Researcher: The surface in question lies on a four helix bundle protein from Bacteria candidate phyla, where a 65-residue minibinder covers the N-terminal segment and adjoining helices.

The target sequence is MTTSNPLPEKALRFSIHAVQVCQKMIKQREYVLSKQLLKSATSIGANIEEAKYAQSKRDFLSKMNIALKEASETQYWIKVIRASGYGSDEVWNPLATEAHELTALLVAITKTLKRKLQLENDDHC

The starting binder is NEMIEEAKKQLKEVEDVEDTPMNKIIKKLLKQFLEKMKEADKNGDDQEIWYYSQLFEGLYLALKQ

In silico complex, binder last:
């Protein structure tokens, strides 16, 4: 099987990476910020996956917007943890880059599909 | 399949878009989404075709802006 990396797989790989980082934090007895990061980071992919069975374009967009919200929250928690002096740039730079990439892709998808949906509604009358 | 044929046409339209780092990622994803749609078509999985077509359209429109 080729190593393809479509958006749902990018989000899954990010979730797995976030789990690994959070497991290290838990072993060092950081339970509060690690829990916040883990929850938001893994929810990105979960919502992208739920969009597969959306009942409409609006429902699909709604799930993508939730994923975007979780991606934004994830970037916030990464910033908080880094600013607290926990961990090194070697740990956080790859994870932050992945979160930023997912966020940018989700912004692009939601913004363009929202605009398209608005234009379609304007035409139906 | 009409969604697959439309996606092929659209991918051709954006080949010449400037290759910023983000645009390179998007172009690669569009190709991957199209392949997923073709695979789903072989399996008769209409929901999977629709899913990847929505992802495709979202990123295609972003390149067109």
């Amino acid at each position: 099987m080729t190593t393809s990396n479509p958006l749902p797989e990018k989000a899954l790989r990010f979730s797995i990476h976030a789990v690994q980082v959070c497991q290290k934090m838990i072993k060092q007895r950081e339970y509060v910020l690690s829990k916040q990061l883990l929850k938001s980071a893994t929810s990105i992919g979960a919502n992208i996956e739920e969009a597969k069975y959306a009942q409409s374009k609006r429902d699909f967009l709604s799930k993508m917007n939730i994923a975007l919200k979780e991606a934004s929250e994830t970037q916030y928690w990464i910033k908080v943890i880094r600013a607290s002096g926990y961990g090194s740039d070697e740990v956080w730079n790859p994870l932050a880059t992945e979160a930023h990439e997912l966020t940018a892709l989700l912004v692009a998808i939601t913004k363009t599909l929202k605009r398209k949906l608005q234009l379609e509604n304007d035409d139906h009358c | 399949n009409e969604m697959i044929e439309e996606a092929k046409k659209q991918l051709k339209e954006v080949e010449d878009v400037e290759d910023t780092p983000m645009n390179k990622i998007i172009k690669k994803l569009l190709k991957q989404f199209l392949e997923k749609m073709k695979e789903a078509d072989k399996n008769g999985d209409d929901q999977e075709i629709w899913y990847y077509s929505q992802l495709f359209e979202g990123l295609y429109l972003a390149l067109k802006q």

Modeller: The binder meets that surface with its second and third helices. Every structure and binding effect here is inferred by computation, and none is measured.

Researcher: Are the binder substitutions I25M, Q32E, Y52N and Q54E likely to make it stickier?

Modeller: No, likely less sticky, so the starting design remains the incumbent. Binder M25 keeps target L105 but loses E101, and E32 shifts from target N5 to P6. Binder N52 trades ring packing on target P8 for a hydrogen bond to N5, while E54 adds target K57. Lost nonpolar packing may outweigh the polar gains.

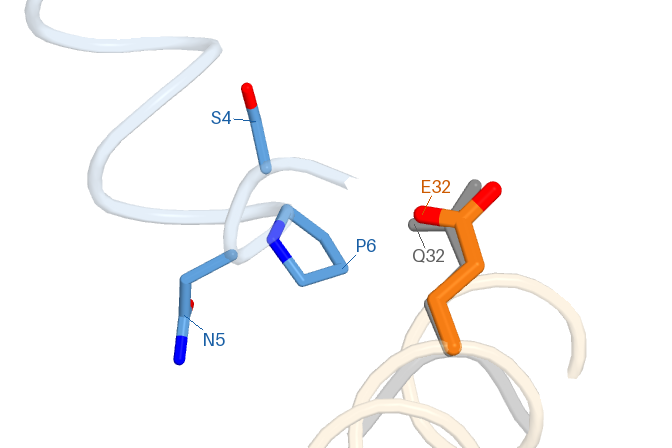
Q32E is shown beside target S4, N5 and P6, with the old side chain gray, the new one orange and target residues blue. Throughout, dashed lines are the polar contacts of just the one model drawn; the discussion ignores those that don't recur across predictions.

Researcher: How do I25E, Q32F and L59P affect binding?

Modeller: Predicted binding strength falls sharply, and the mutant has no reliable placement. Binder I25 and L59 both cover target L105 in the incumbent. A charge suits that greasy patch poorly and proline disrupts helices, so either could be responsible.

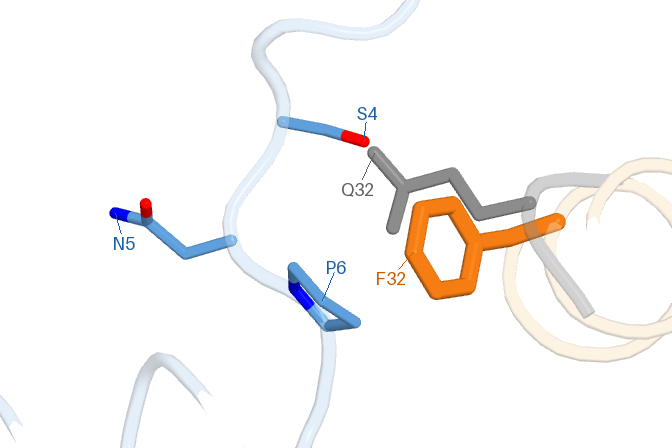
Q32F is shown with target S4, N5 and P6.

Researcher: Suppose I claim that I25L with L55M beats the incumbent. Do you agree?

Modeller: I agree: it is predicted to bind better and becomes the incumbent. Binder L25 touches target E101 and L105, as isoleucine did. Binder M55 keeps target P8 and exchanges F60 and M64 for L7. Flexible methionine may fit this nonpolar area more comfortably, though neither substitution is tested alone.

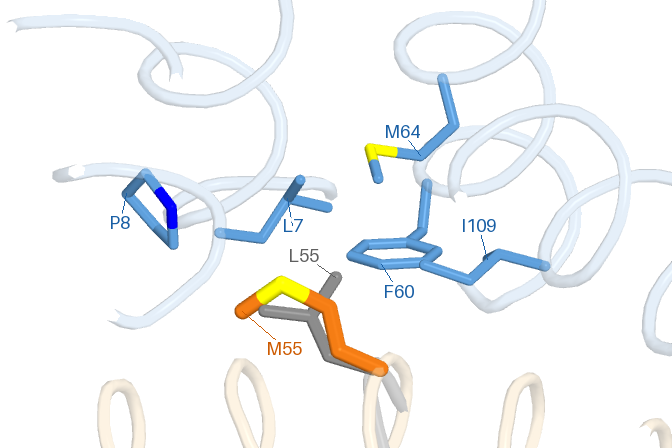
L55M is shown among target L7, P8, F60, M64 and I109.

Researcher: Would L25F and Q47E make it stickier?

Modeller: No, likely far less sticky, with no dependable bound structure. The ring at binder 25 may crowd target E101 and L105. Binder Q47 hydrogen bonds to the backbone of target K52, and glutamate lacks its amide donor. Both explanations are tentative.

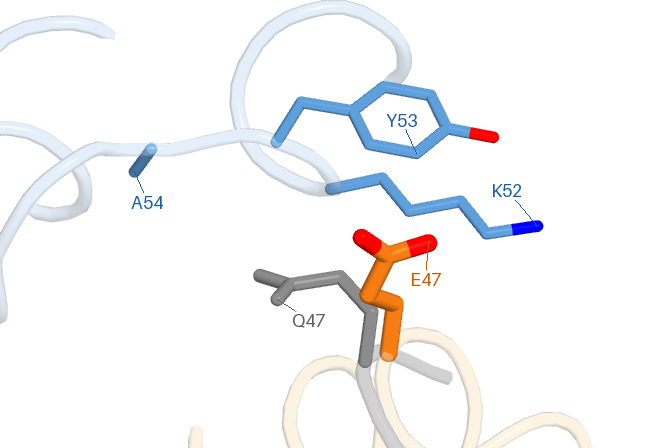
Q47E is shown with target K52, Y53 and A54.

Researcher: What is the impact of Q32N and L61Y?

Modeller: Binding is expected to weaken. Binder N32 keeps target S4 and moves from N5 to P6, while binder Y61 keeps target T112 and adds K116. These contacts offer no clear reason for the decline.

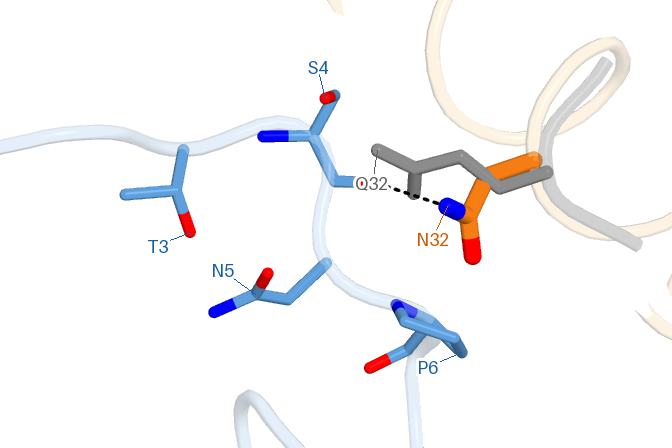
Q32N is shown beside target T3, S4, N5 and P6.

Researcher: Say the L25I, K28E, L29N mutant is the better binder. Agree or disagree?

Modeller: Agree; it is predicted to bind far better and takes over as incumbent. Binder 25 returns to isoleucine with the same partners, and E28 reaches target S4, where lysine had no stable contact. Binder N29 gives up target P6, keeps L105 and hydrogen bonds to the backbone of L7. An amide that satisfies exposed backbone is a plausible source of the gain, although the substitutions share the credit.

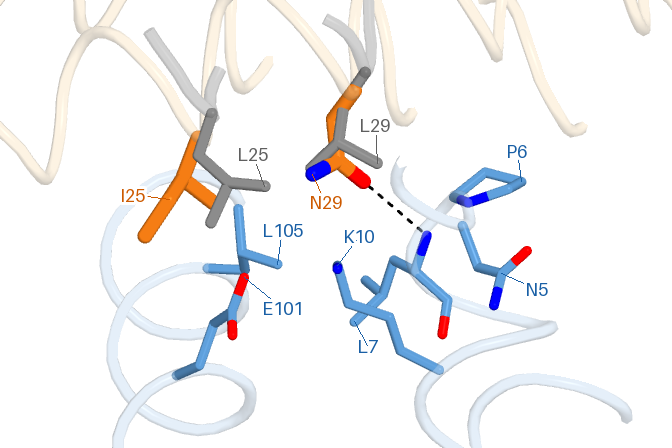
L29N and L25I are shown with target N5, P6, L7, K10, E101 and L105.

Researcher: Are D41E, N43K, Y51W and F56H likely to add stickiness?

Modeller: Yes, likely stickier, and this mutant is the new incumbent. Binder W51 keeps target P8, K52 and the hydrogen bond to the I48 backbone, trading A51 and F60 for packing against I48 and E49. Tryptophan offers a broader ring while still donating a hydrogen bond. Binder D45 also gains a salt bridge to target K52. The other substitutions make no lasting target contact, but could act indirectly.

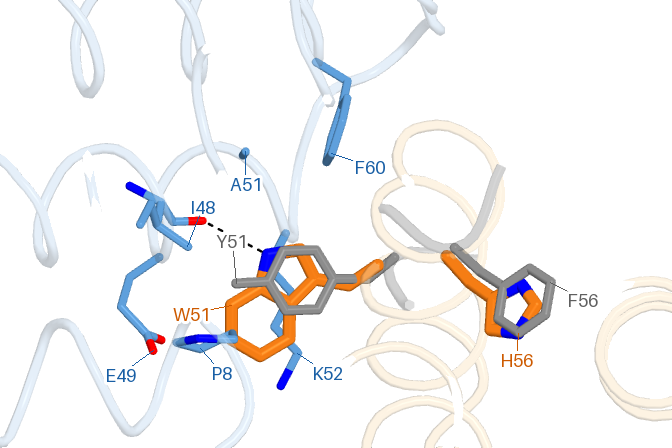
Y51W and F56H are shown with target P8, I48, E49, A51, K52 and F60.

Researcher: What do N29M, W51F and M55L do to binding strength?

Modeller: The prediction is a large decrease. Binder M29 and F51 lose the hydrogen bonds to the backbones of target L7 and I48, respectively, which their side chains cannot make. Binder L55 keeps target P8 and F60 but loses M64 and I109, both touched by M55 in the incumbent. Nonpolar packing alone seems a poor replacement for those bonds.

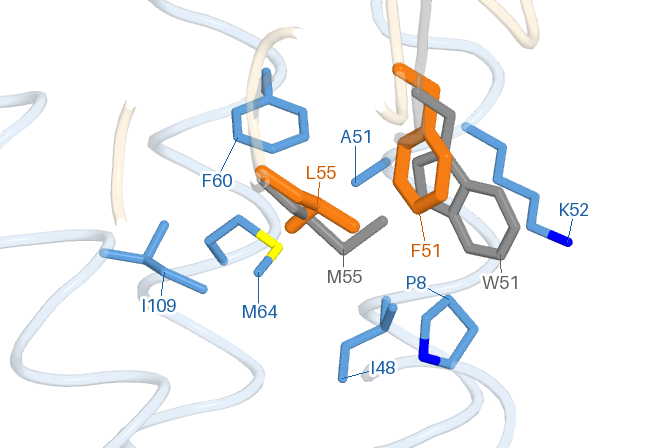
W51F and M55L are shown among target P8, I48, A51, K52, F60, M64 and I109.

Researcher: Would you back a claim that Q54R, E57R and L61D improve on the incumbent?

Modeller: No, the mutant is predicted to bind far worse. Binder E57 forms a salt bridge with target K116, whereas R57 puts a positive charge beside it. Binder R54 likewise approaches target K57, and D61 brings a charge to where leucine lay against target T112 and K116. Turning an attraction into a repulsion is a likely contributor.

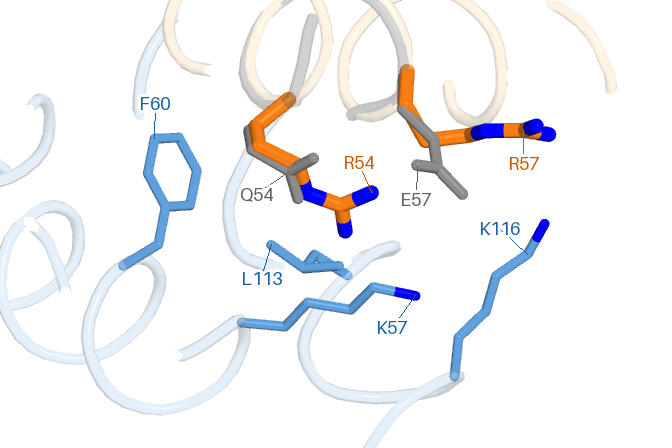
Q54R and E57R are shown with target K57, F60, L113 and K116.

Researcher: Is a mutant with W50F, Y52F and G58K likely to be stickier?

Modeller: No, likely much less sticky, and its position on the target is uncertain. The backbone of binder G58 hydrogen bonds to target T112, an approach that may leave no room for lysine. Binder 50 also gets a smaller ring where it covered target A54 and F60, and binder 52 loses its hydroxyl near target P8.

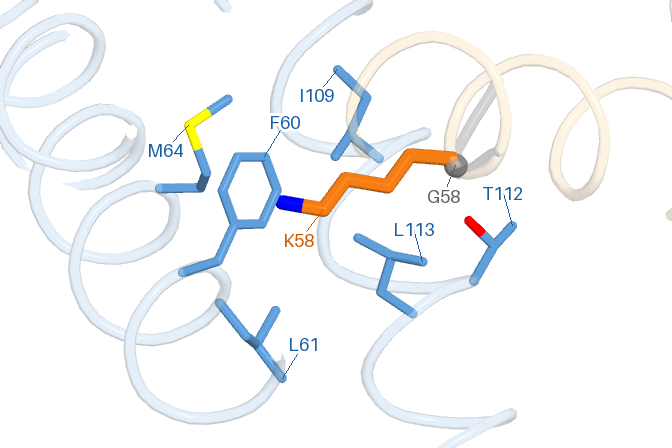
G58K, laid onto the incumbent's pose, is shown with target F60, L61, M64, I109, T112 and L113.

Researcher: How does binding respond to I25H and W51Q?

Modeller: It drops steeply in the prediction. Binder H25 loses target L105 and only grazes E101. Binder Q51 still hydrogen bonds to the target I48 backbone and touches K52, but loses packing on P8, I48 and E49. Binder Q47 and E48 also lose their bonds to target K52. Keeping the donor at 51 is apparently not enough when so much packing goes.

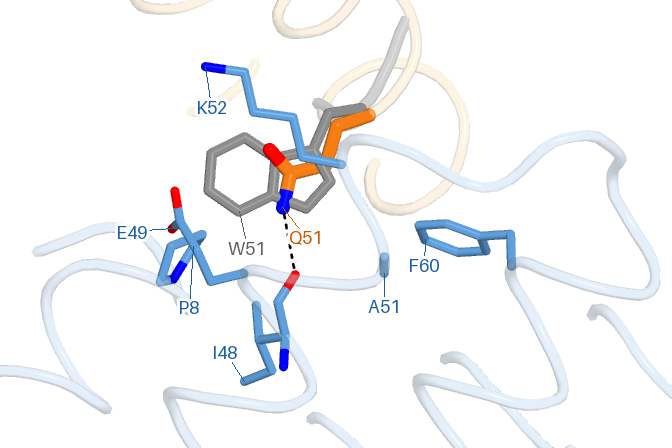
W51Q is shown with target P8, I48, E49, A51, K52 and F60.

Researcher: My next claim is that E28K, N29M and M55L give a better binder. Agreed?

Modeller: I disagree; it is expected to bind far worse. Binder K28 loses a faint contact with target S4, M29 touches target L7 without the backbone hydrogen bond, and L55 misses target I109. Since binder W51 is retained, this suggests that the substitutions at 29 and 55 may be costly even with tryptophan in place.

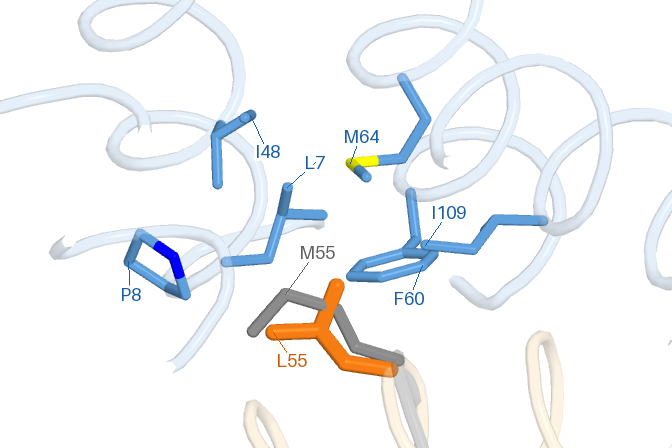
M55L is shown among target L7, P8, I48, F60, M64 and I109.

Researcher: Should N29M, Q47S, W51Y and Q54M make it stickier?

Modeller: No, likely less sticky. Binder M29 again lacks the bond to target L7, and S47 loses the bond to the target K52 backbone. Binder Y51 preserves the bond to target I48, while M54 spreads from target F60 onto K57 and L113. The added packing apparently fails to make up for the losses.

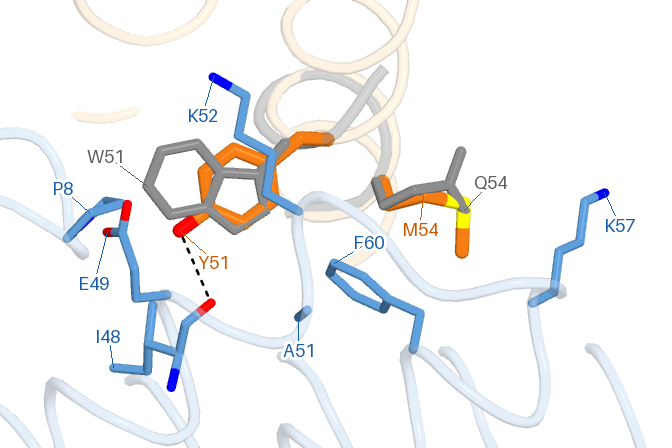
W51Y and Q54M are shown with target P8, I48, E49, A51, K52, K57 and F60.

Researcher: What is the effect of Q32M, W51Y and L61V?

Modeller: Predicted binding strength decreases greatly. Binder M32 extends from target P6 to S4 and N5. Binder Y51 still bonds to the target I48 backbone but loses packing on I48 and E49 in exchange for A51 and F60. The shorter V61 loses target K116. Those changes hardly account for so large a drop.

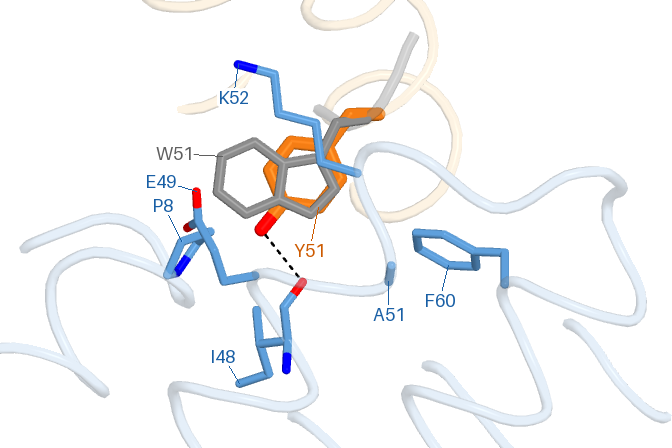
W51Y is shown with target P8, I48, E49, A51, K52 and F60.

Researcher: Agree or disagree that E48Y, W51E and L59V outdo the incumbent?

Modeller: Disagree; predicted binding is far worse, and no convincing complex emerges. Tyrosine cannot keep the salt bridge from binder 48 to target K52. Glutamate at binder 51 removes the ring and donor and brings a negative charge toward target E49. Valine at binder 59 may fall short of target L105 and I109.

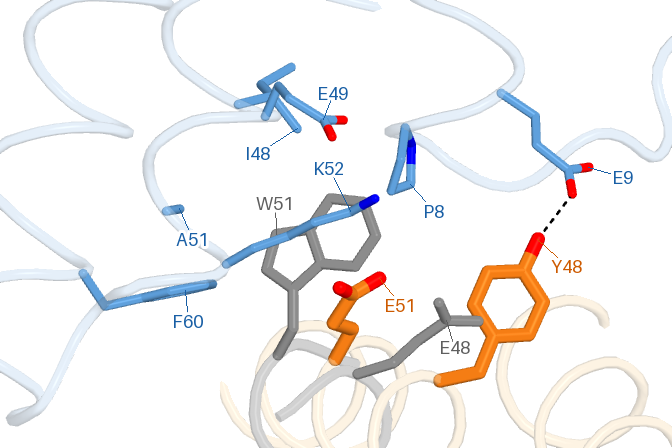
W51E and E48Y are shown with target P8, E9, I48, E49, A51, K52 and F60.

Researcher: Are Q47S, W51Y, Q54R and A62H likely to make it stickier?

Modeller: No, likely about unchanged, so the incumbent stays. Binder S47 loses its bond to target K52, Y51 keeps both packing and hydrogen bonding with target I48, and H62 settles against target A108, which alanine only brushed. Binder R54 lies on target F60 despite the like charge of K57 nearby. Tyrosine at 51 and arginine at 54 thus seem tolerable in this combination, pointing to their companions in the earlier declines.

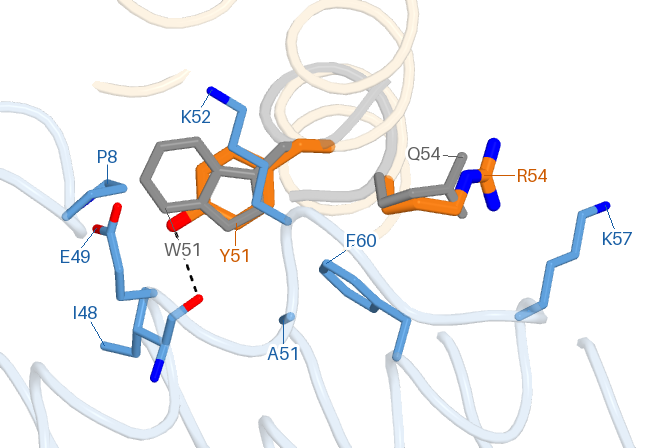
W51Y and Q54R are shown with target P8, I48, E49, A51, K52, K57 and F60.

Researcher: What happens to binding with Q32T, M55G and A62H?

Modeller: It is computed to weaken greatly. Binder T32 gains a hydrogen bond to target S4, and H62 again meets target A108. Binder G55, however, loses target P8 and M64 and scarcely reaches F60 and I109. Glycine probably leaves a nonpolar cavity and loosens the helix, making it the main suspect.

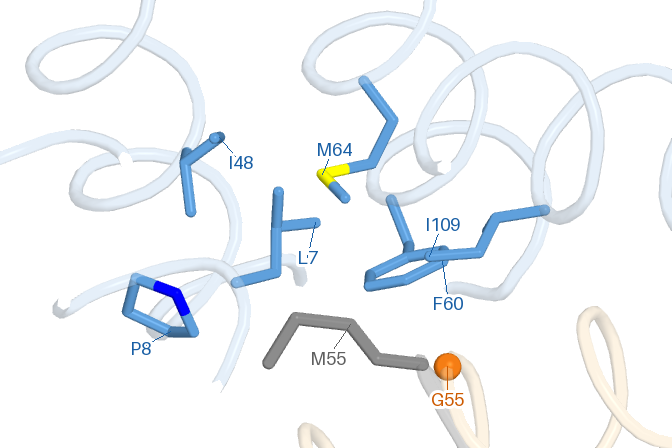
M55G is shown among target L7, P8, I48, F60, M64 and I109.

Researcher: Do you accept that N29V, E57F and A62L make a better binder?

Modeller: No, it is predicted to bind far worse and has no trustworthy pose. Valine at binder 29 cannot supply the hydrogen bond to target L7, and phenylalanine at binder 57 cannot form the salt bridge with target K116. Both are plausible causes, and the role of binder L62 is unresolved.

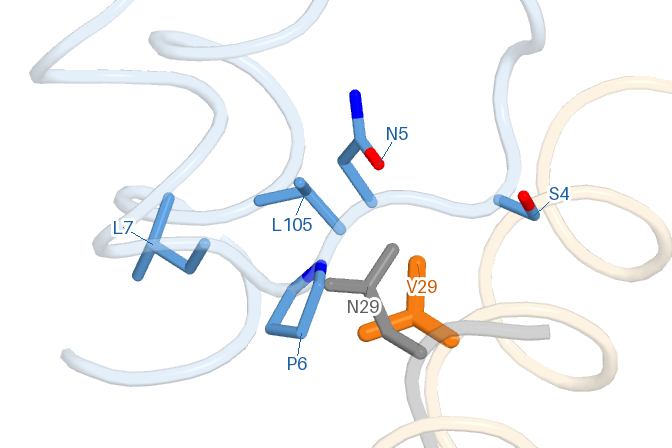
N29V is shown with target S4, N5, P6, L7 and L105.

Researcher: Which design comes out best overall?

Modeller: The incumbent, carrying K28E, L29N, D41E, N43K, Y51W, L55M and F56H. It is predicted to bind far better than the starting design, with a confidently modelled interface.

Its sequence is NEMIEEAKKQLKEVEDVEDTPMNKIIKENLKQFLEKMKEAEKKGDDQEIWWYSQMHEGLYLALKQ

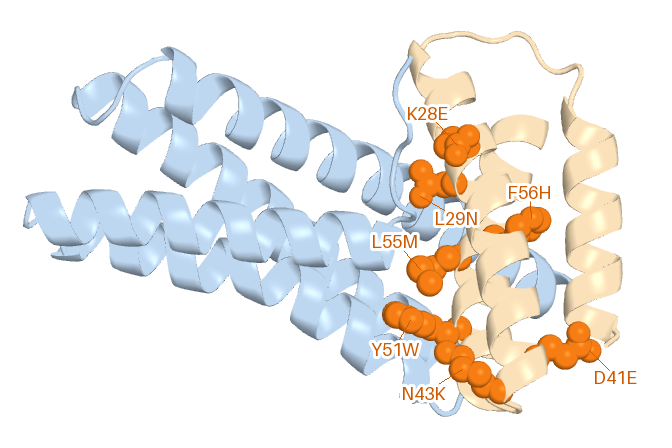
The whole final complex is shown with the target pale blue, the binder pale orange and side chains that differ from the start as orange spheres.

Researcher: What does this target want from a binder?

Modeller: The predictions favor nonpolar packing anchored by hydrogen bonds to the target's backbone, though every inference rests on combined substitutions. Binder 29 does best as asparagine, bonding to target L7. Binder 51 suits an aromatic donor facing target I48, with tryptophan in the best design and tyrosine workable. Methionine at binder 55 spans target P8, F60, M64 and I109, while aliphatic side chains at binder 25 and 59 cover target L105.

Around that core, they favor acidic binder residues at 45 and 48 for target K52 and at 57 for target K116. The best design also keeps W50 against target F60, and G58 and L61 against target T112. They argue against losing the donors at binder 29 and 51, removing the ring at 51, shrinking 55, reversing the charge at 57, making 25 polar or aromatic, and putting a long side chain at 58 or proline at 59.